A helical minibinder against a bacterial 4Fe-4S domain protein

The starting design was a three-helix minibinder of 72 residues, and its target was a bacterial protein containing a divergent 4Fe-4S mono-cluster domain.

Starting design: SRELMAVADELIREVRENEHKLSPRLRYLARRLERLRDNARSERDEDEMIGLLMIIKNRIDDEIEEAEAAAG

Target: MKKAYEGKDVTVYFDSEVCIHSGHCVKSLPSVFDVKKRPWIEADGAEAEEVMRVIDGCPSGALSYERREANGTETSGT

Backbone model:
């Protein structure tokens, strides 16, 4: 099941059904990904571009994002 | 990593307190988290602990809520 963590400029998605073996990439952005918090993802914890860059660098596929824009059509980038 | 160990311990306790409301999978993942907590020796072990915490935290509130709704 995929859960959405909404922010002002970006929504972050986490899919707990995807096999994940590492929290390595989330450690690089602790203002956004912090297991000590509730909710543990704070999408507004960094600039949207930085959030997207970190998620793009994650190999697992469990994290994804959707950019919030007035035209509203850009999603997980490549 | 003392904060990570504290977060893991708190979540394991919450799983134990709500065990009858939770799926066998979530309970299994909590046991794996506990074993890693006890045996973590490297950054890789801690990264795996974070991964398990993410999965459990993503599901635990929903499973409890679903069980309580069904009971009400």
């Amino acid at each position: 099941m995929k859960k959405a963590y909404e922010g002002k400029d970006v929504t972050v998605y986490f899919d707990s059904e995807v096999c994940i073996h590492s929290g390595h990439c989330v450690k690089s952005l602790p203002s956004v990904f912090d297991v000590k918090k509730r909710p543990w993802i704070e999408a507004d914890g960094a600039e949207a571009e930085e959030v997207m860059r970190v998620i793009d660098g994650c190999p697992s596929g469990a994290l994804s994002y959707e950019r919030r824009e007035a035209n509203g059509t850009e999603t997980s980038g490549t | 990593s003392r904060e990570l160990m504290a977060v893991a311990d708190e979540l394991i306790r919450e799983v134990r307190e709500n065990e009858h409301k939770l799926s066998p999978r979530l309970r299994y993942l909590a046991r794996r988290l506990e074993r890693l907590r006890d045996n973590a020796r490297s950054e890789r072990d801690e990264d795996e602990m974070i991964g398990l915490l993410m999965i459990i935290k993503n599901r635990i509130d929903d499973e409890i809520e679903e069980a309580e709704a069904a009971a009400g």

All structures, and all verdicts on whether a mutation helped, hurt or preserved binding, came from computation rather than experiment.

The binder sat mainly on its third helix. At one end, Glu43 and Asp47 formed salt bridges with target Lys27. In the middle, Ile50 lay against target Gly23 and Lys27, Leu53 against Val35, and Met54 among Phe14, Val26 and Trp40. Further along, Lys57 hydrogen bonded to the backbone of target Val35, and Asn58 to Tyr5. From the first helix, Glu3 and Val7 reached the target loop carrying Val35 and Lys36.

1. Under E3A/L53E/K57I/R59Y, predicted binding was preserved. Ala3 let go of target Lys36, while Glu53 stayed against Val35. Ile57, having no polar tip, gave up the hydrogen bond to the Val35 backbone and rested on Arg38 and Trp40. Tyr59 added hydrogen bonds to target Ser16 and the Met1 backbone. Gains and losses may have cancelled, and the starting design was retained.

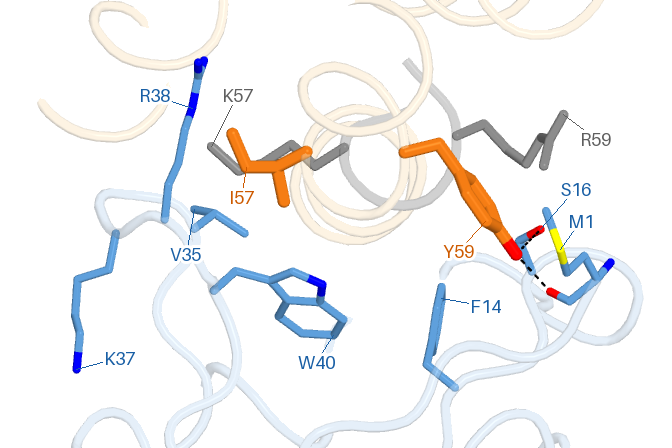
K57I and R59Y near target Met1, Ser16, Val35, Arg38 and Trp40, with old side chains gray, new ones orange and target residues blue. In every panel, a dashed line is a polar contact in that particular model; a bond that most other predictions lack is treated as absent in the text.

2. The model said D47E/M54V weakened the interface. It could not place this variant reliably, so only the old contacts offered clues. Asp47 had met target Gly23, His24 and Lys27, where a longer acid might fit poorly, and short, branched valine probably could not follow Met54 in among the target's aromatic rings.

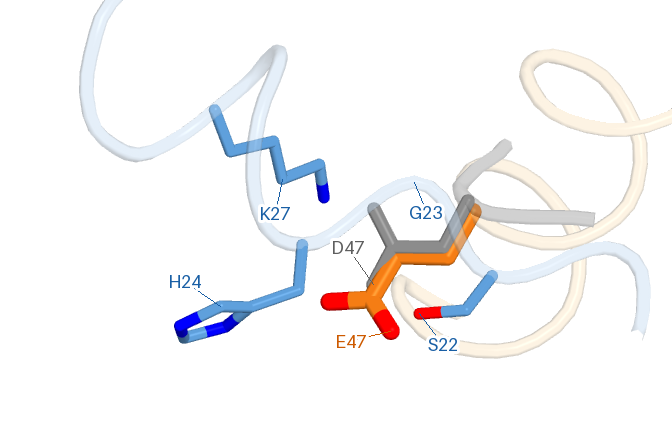
D47E beside target Gly23, His24 and Lys27.

3. Against the best design so far, the R25H/G51Q/I55V/R59M variant was predicted to be the weaker binder. No dependable complex emerged. The original residues had only grazed the target, around Phe14, Ser16 and Gly23, so lost contacts explained little. Glutamine may have needed room that Gly51 had left free.

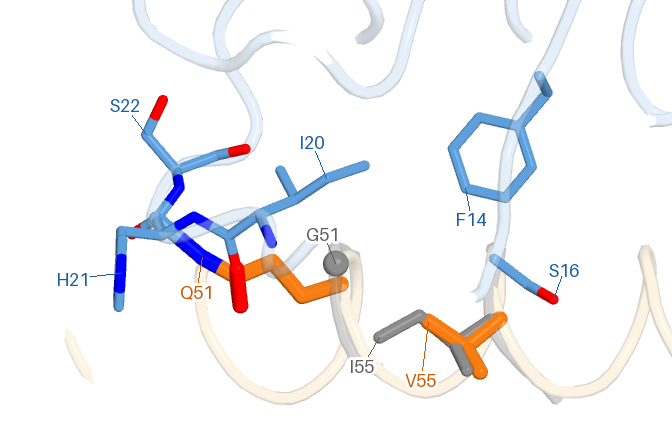
G51Q and I55V with target Phe14, Ser16 and His21.

4. Predicted affinity after E48I/M54Q was reduced, and the binder's placement became uncertain. Glu48 had merely brushed target His21, whereas Met54 had occupied the hydrophobic patch of Phe14, Val26 and Trp40. A polar amide is costly to bury, making Gln54 the likelier culprit, though it was not tested alone.

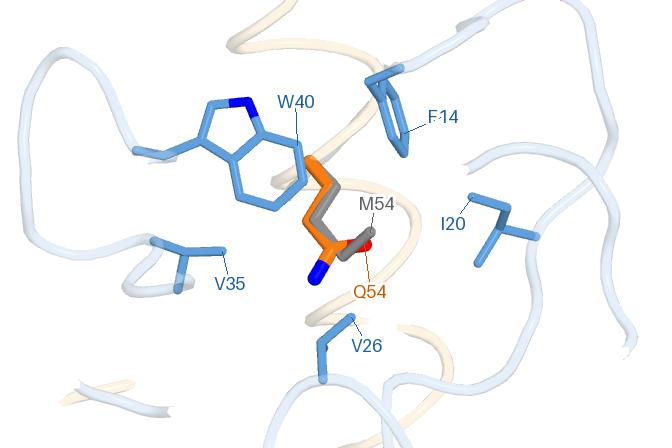
M54Q among target Phe14, Val26 and Trp40.

5. With D47N/I55V, the target was expected to be held about equally tightly. Asn47 kept the backbone hydrogen bond to target Gly23 and the contact with His24, but met Lys27 through a neutral hydrogen bond instead of a salt bridge. Val55 settled against target Phe14 and Ser16, possibly compensating. Neither mutation was taken forward here.

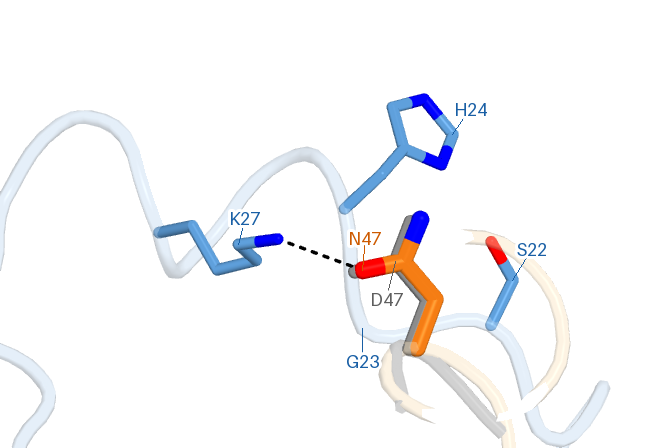
D47N next to target Gly23, His24 and Lys27.

6. As for D47N/D62Y, the binder ended up binding worse in the model, with no convincing docked structure. Asn47 had just been tolerated with another partner, so suspicion fell on Tyr62, which replaced an acid near target Lys3 with a bulky ring. The two mutations may also have acted together.

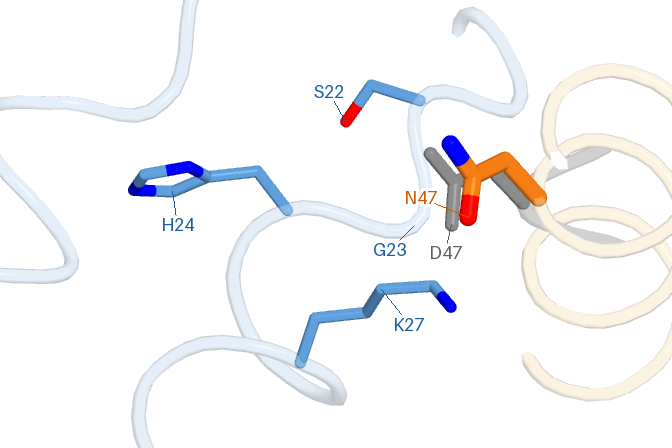
Binder position 47, mutated by D47N, with target Ser22, Gly23, His24 and Lys27.

7. Under E48R/N58F, predicted binding was impaired, and the model found no trustworthy arrangement. Asn58 had nestled among target Lys3, Phe14 and Ser16 while hydrogen bonding to Tyr5. Phenylalanine could not make that bond and may have been too large, although the charge reversal near target His21 could have contributed.

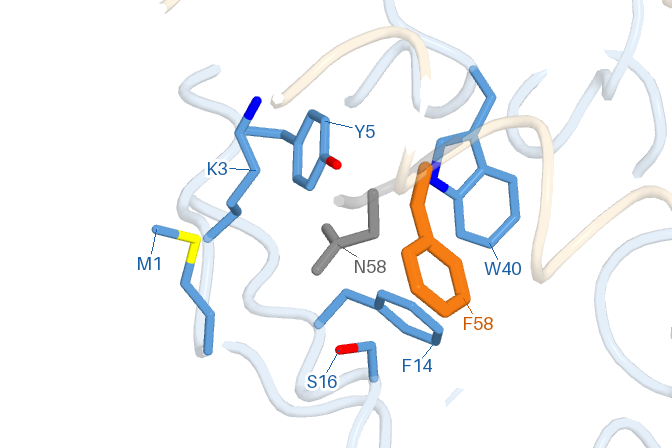
N58F amid target Lys3, Tyr5, Phe14 and Ser16.

8. The model said E43M left the interface about as strong as before. The salt bridge to target Lys27 disappeared and methionine found no lasting partner, so this ion pair seemed dispensable, perhaps because Asp47 also engaged Lys27. Glu43 stayed.

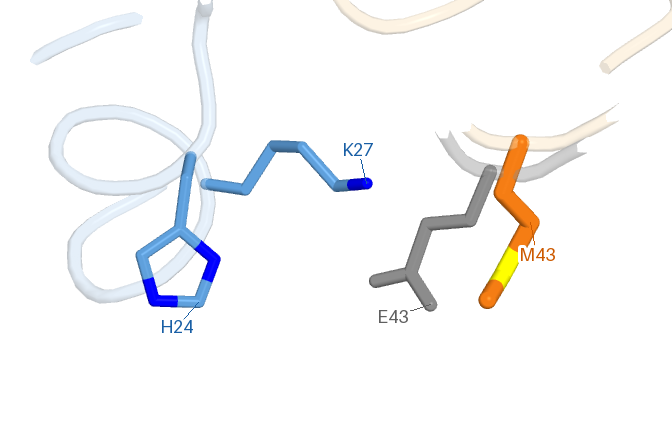
E43M near target His24 and Lys27.

9. The N58T variant was predicted to be the stronger binder, and became the best design so far. Thr58 kept the contacts with target Lys3, Phe14 and Ser16, and exchanged the hydrogen bond to Tyr5 for one to Trp40 and a backbone bond with Lys3. Binder Glu3 slipped off target Lys36. A compact side chain with a hydroxyl apparently suited this partly aromatic site.

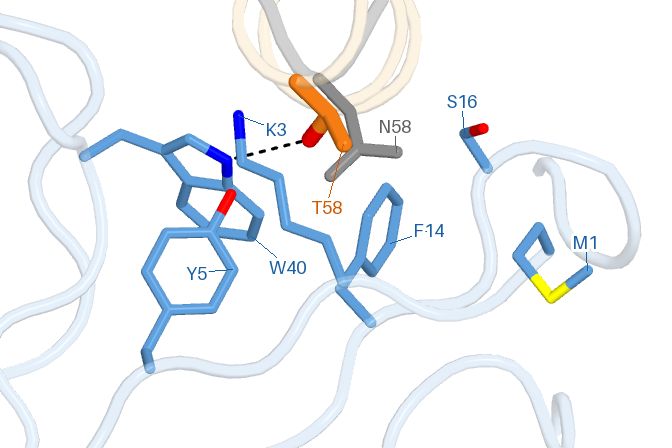
N58T with target Lys3, Tyr5, Phe14, Ser16 and Trp40.

10. Predicted affinity after T58I/D61K was sharply reduced, and the complex could not be modelled with confidence. Isoleucine removed the hydroxyl available to target Trp40. Asp61, which in the Thr58 design paired with target Arg38, became a positive residue facing another. Either could have accounted for the drop.

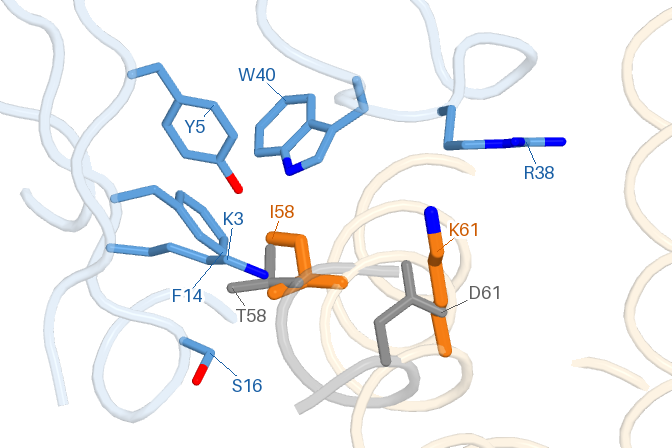
T58I and D61K near target Lys3, Phe14, Arg38 and Trp40.

11. With I50M, the target was expected to be held more weakly. The side chain left target Gly23 and Lys27 for Val26 and Val35. Despite new contacts elsewhere, binder Met54 lost target Val26, and binder Arg25 and Thr58 lost target Ser16. Isoleucine's shape seemed to seat the helix better than a longer, flexible chain did.

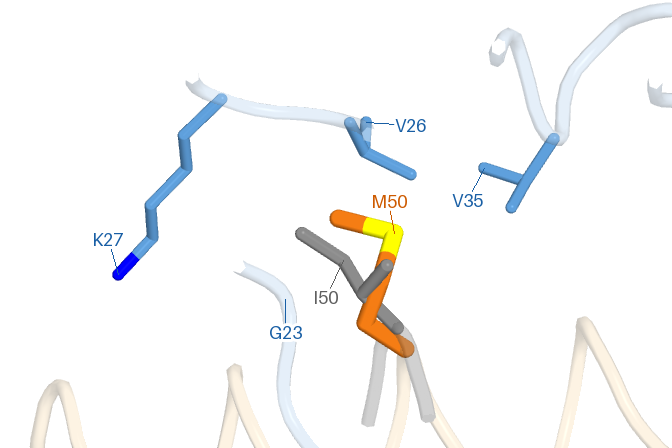
I50M among target Gly23, Val26, Lys27 and Val35.

12. As for E3D/L4Q/I50V/L53M, the binder came out worse in predicted binding. Asp3 and Gln4 lost faint contacts with the target's Val35–Lys36 loop, while Met53 stayed on Val35. Val50 touched Val26 instead of Gly23 and Lys27, and Thr58 again left target Ser16. The resemblance to I50M implicated position 50 without proving it.

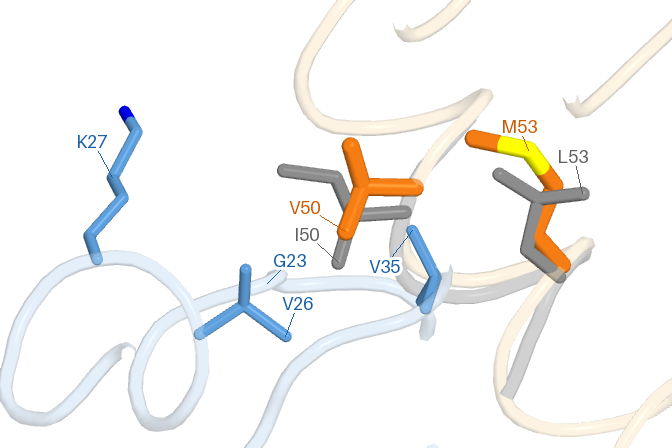
I50V and L53M beside target Gly23, Val26, Lys27 and Val35.

13. Under D61Y/D62W, predicted binding was severely impaired, with no reliable binding mode. In the best design so far, Asp61 formed a salt bridge with target Arg38, and Asp62 with Lys3. Large aromatics removed the complementary charges and probably crowded this end of the interface too.

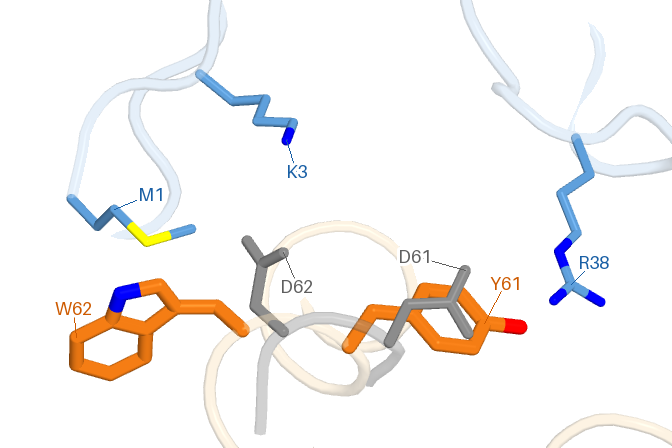
D61Y and D62W facing target Lys3 and Arg38.

14. The model said I55V/K57N greatly strengthened the interface, and both mutations were carried forward. Val55 kept the contact with target Phe14. Asn57 preserved the hydrogen bonds that lysine had been making to the backbone of target Val35 and Lys37, and lay against Arg38 and Trp40. Binder Asp47 also gained a hydrogen bond to target His24. Removing a positive charge from beside this basic loop while keeping the bonds was a plausible explanation, but K57N was not isolated.

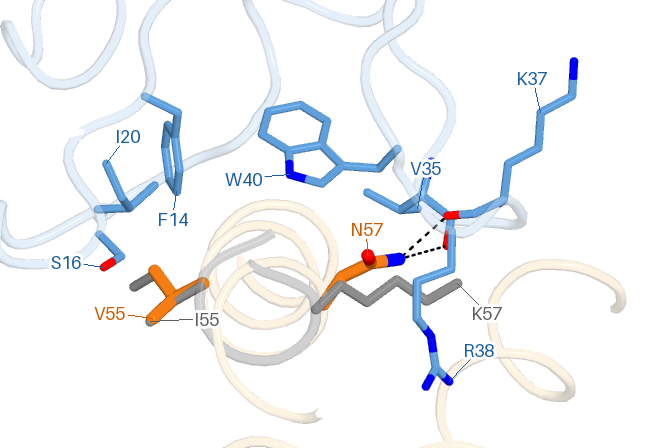
K57N and I55V with target Phe14, Val35, Lys37, Arg38 and Trp40.

15. The E3A/V7A/L52I/L53M variant was predicted to be the stronger binder, and became the best design so far. Both alanines lay against target Lys36, Met53 stayed on Val35, and Ile52 made no persistent contact. Binder Ile50 now reached target Val35, Ile60 reached Arg38, and Asn57 traded its bond to the Lys37 backbone for one to Arg38. Smaller side chains on the first helix may have let the loop sit closer, though no single mutation could be credited.

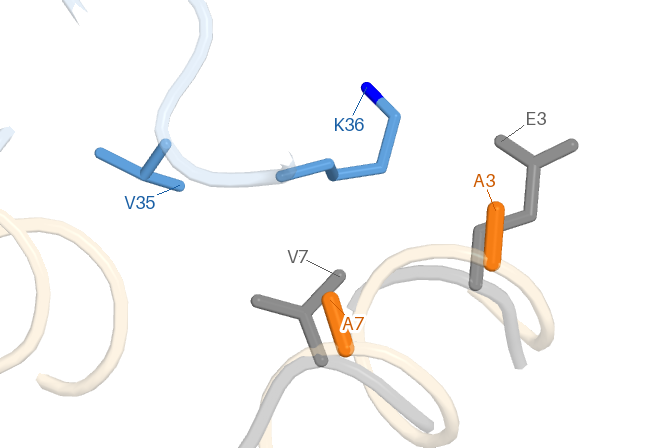
V7A and E3A next to target Val35 and Lys36.

16. Predicted affinity after N57R was greatly reduced. Arg57 still touched target Trp40, but lost the hydrogen bonds to the Val35 backbone and Arg38, and brought its own charge close to Arg38. The recently gained contacts of binder Ile50 and Ile60 went too. Repulsion and bulk probably both mattered, consistent with the earlier gain when lysine was replaced by asparagine.

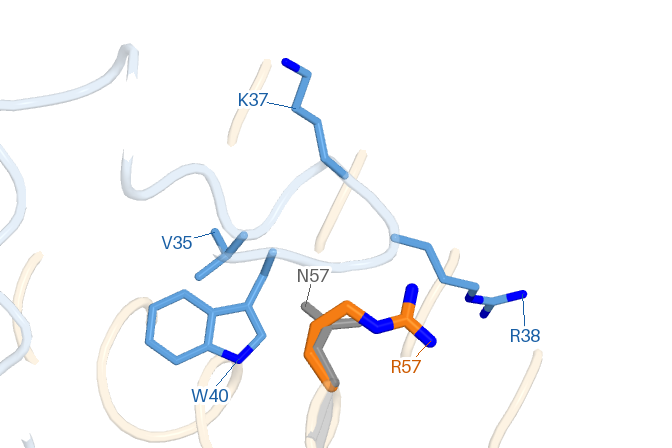
N57R near target Val35, Arg38 and Trp40.

17. With D47N alone, the target was expected to be held more weakly. Asn47 still touched target His24, but the hydrogen bonds to His24 and Gly23 vanished, and the Lys27 salt bridge became a neutral hydrogen bond. This mutation had been tolerated alongside I55V in variant 5. By now, perhaps, there was more to lose, since Asp47 had acquired its bond to His24.

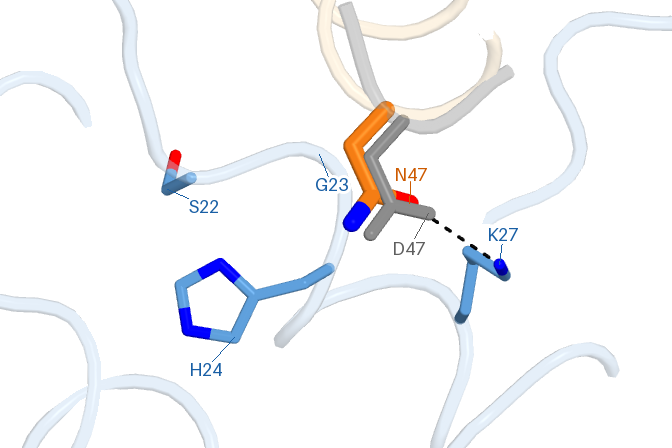
D47N opposite target Gly23, His24 and Lys27.

18. As for E10R/D38R, the binder ended up binding better in the model, and both mutations were kept. Arg10 only skimmed target Lys36, and the binder's Arg38, on the second helix, made no sustained contact with the target. The contacts did not explain the gain.

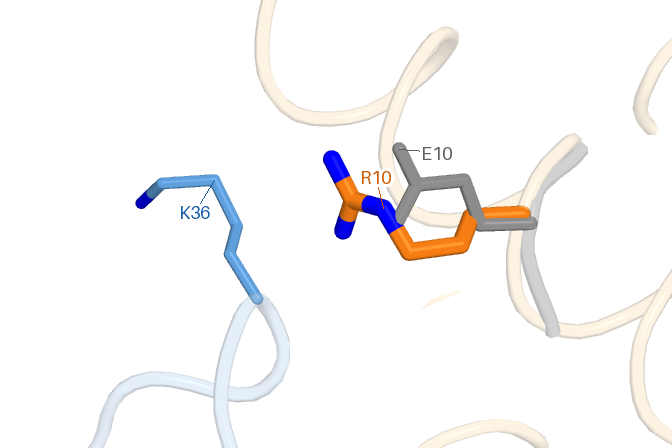
E10R near target Lys36.

Variant 18 was the best overall, carrying E3A/V7A/E10R/D38R/L52I/L53M/I55V/K57N/N58T. It had a confidently modelled interface and was predicted to bind far better than the starting design.

Final design: SRALMAAADRLIREVRENEHKLSPRLRYLARRLERLRRNARSERDEDEMIGIMMVINTRIDDEIEEAEAAAG

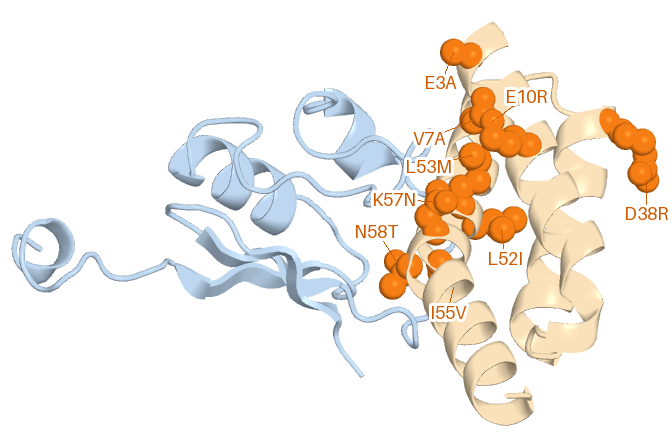
The whole final complex, with the target pale blue, the binder pale orange and side chains that differ from the start as orange spheres.

Taken together, the predictions favored a helix with a hydrophobic middle and acidic ends. In the middle, they favored Ile50 against target Gly23, Lys27 and Val35, and Met54 among Phe14, Val26 and Trp40. Compact polar residues did best next to these, with Asn57 bonding to the Val35 backbone and Arg38, and Thr58 to Lys3 and Trp40. At the ends, Asp47 answered target Lys27, while Asp61 and Asp62 answered Arg38 and Lys3. Alanines at binder positions 3 and 7 fitted against target Lys36, and positions 43 and 53 appeared more forgiving.

The predictions argued against arginine at 57, methionine at 50 and, in the refined interface, asparagine at 47. Less certainly, because the mutations came in combinations, they discouraged a shorter or polar residue at 54, a larger hydrophobic one at 58, and replacing the acids at 61 and 62 with aromatic or, at 61, positive side chains.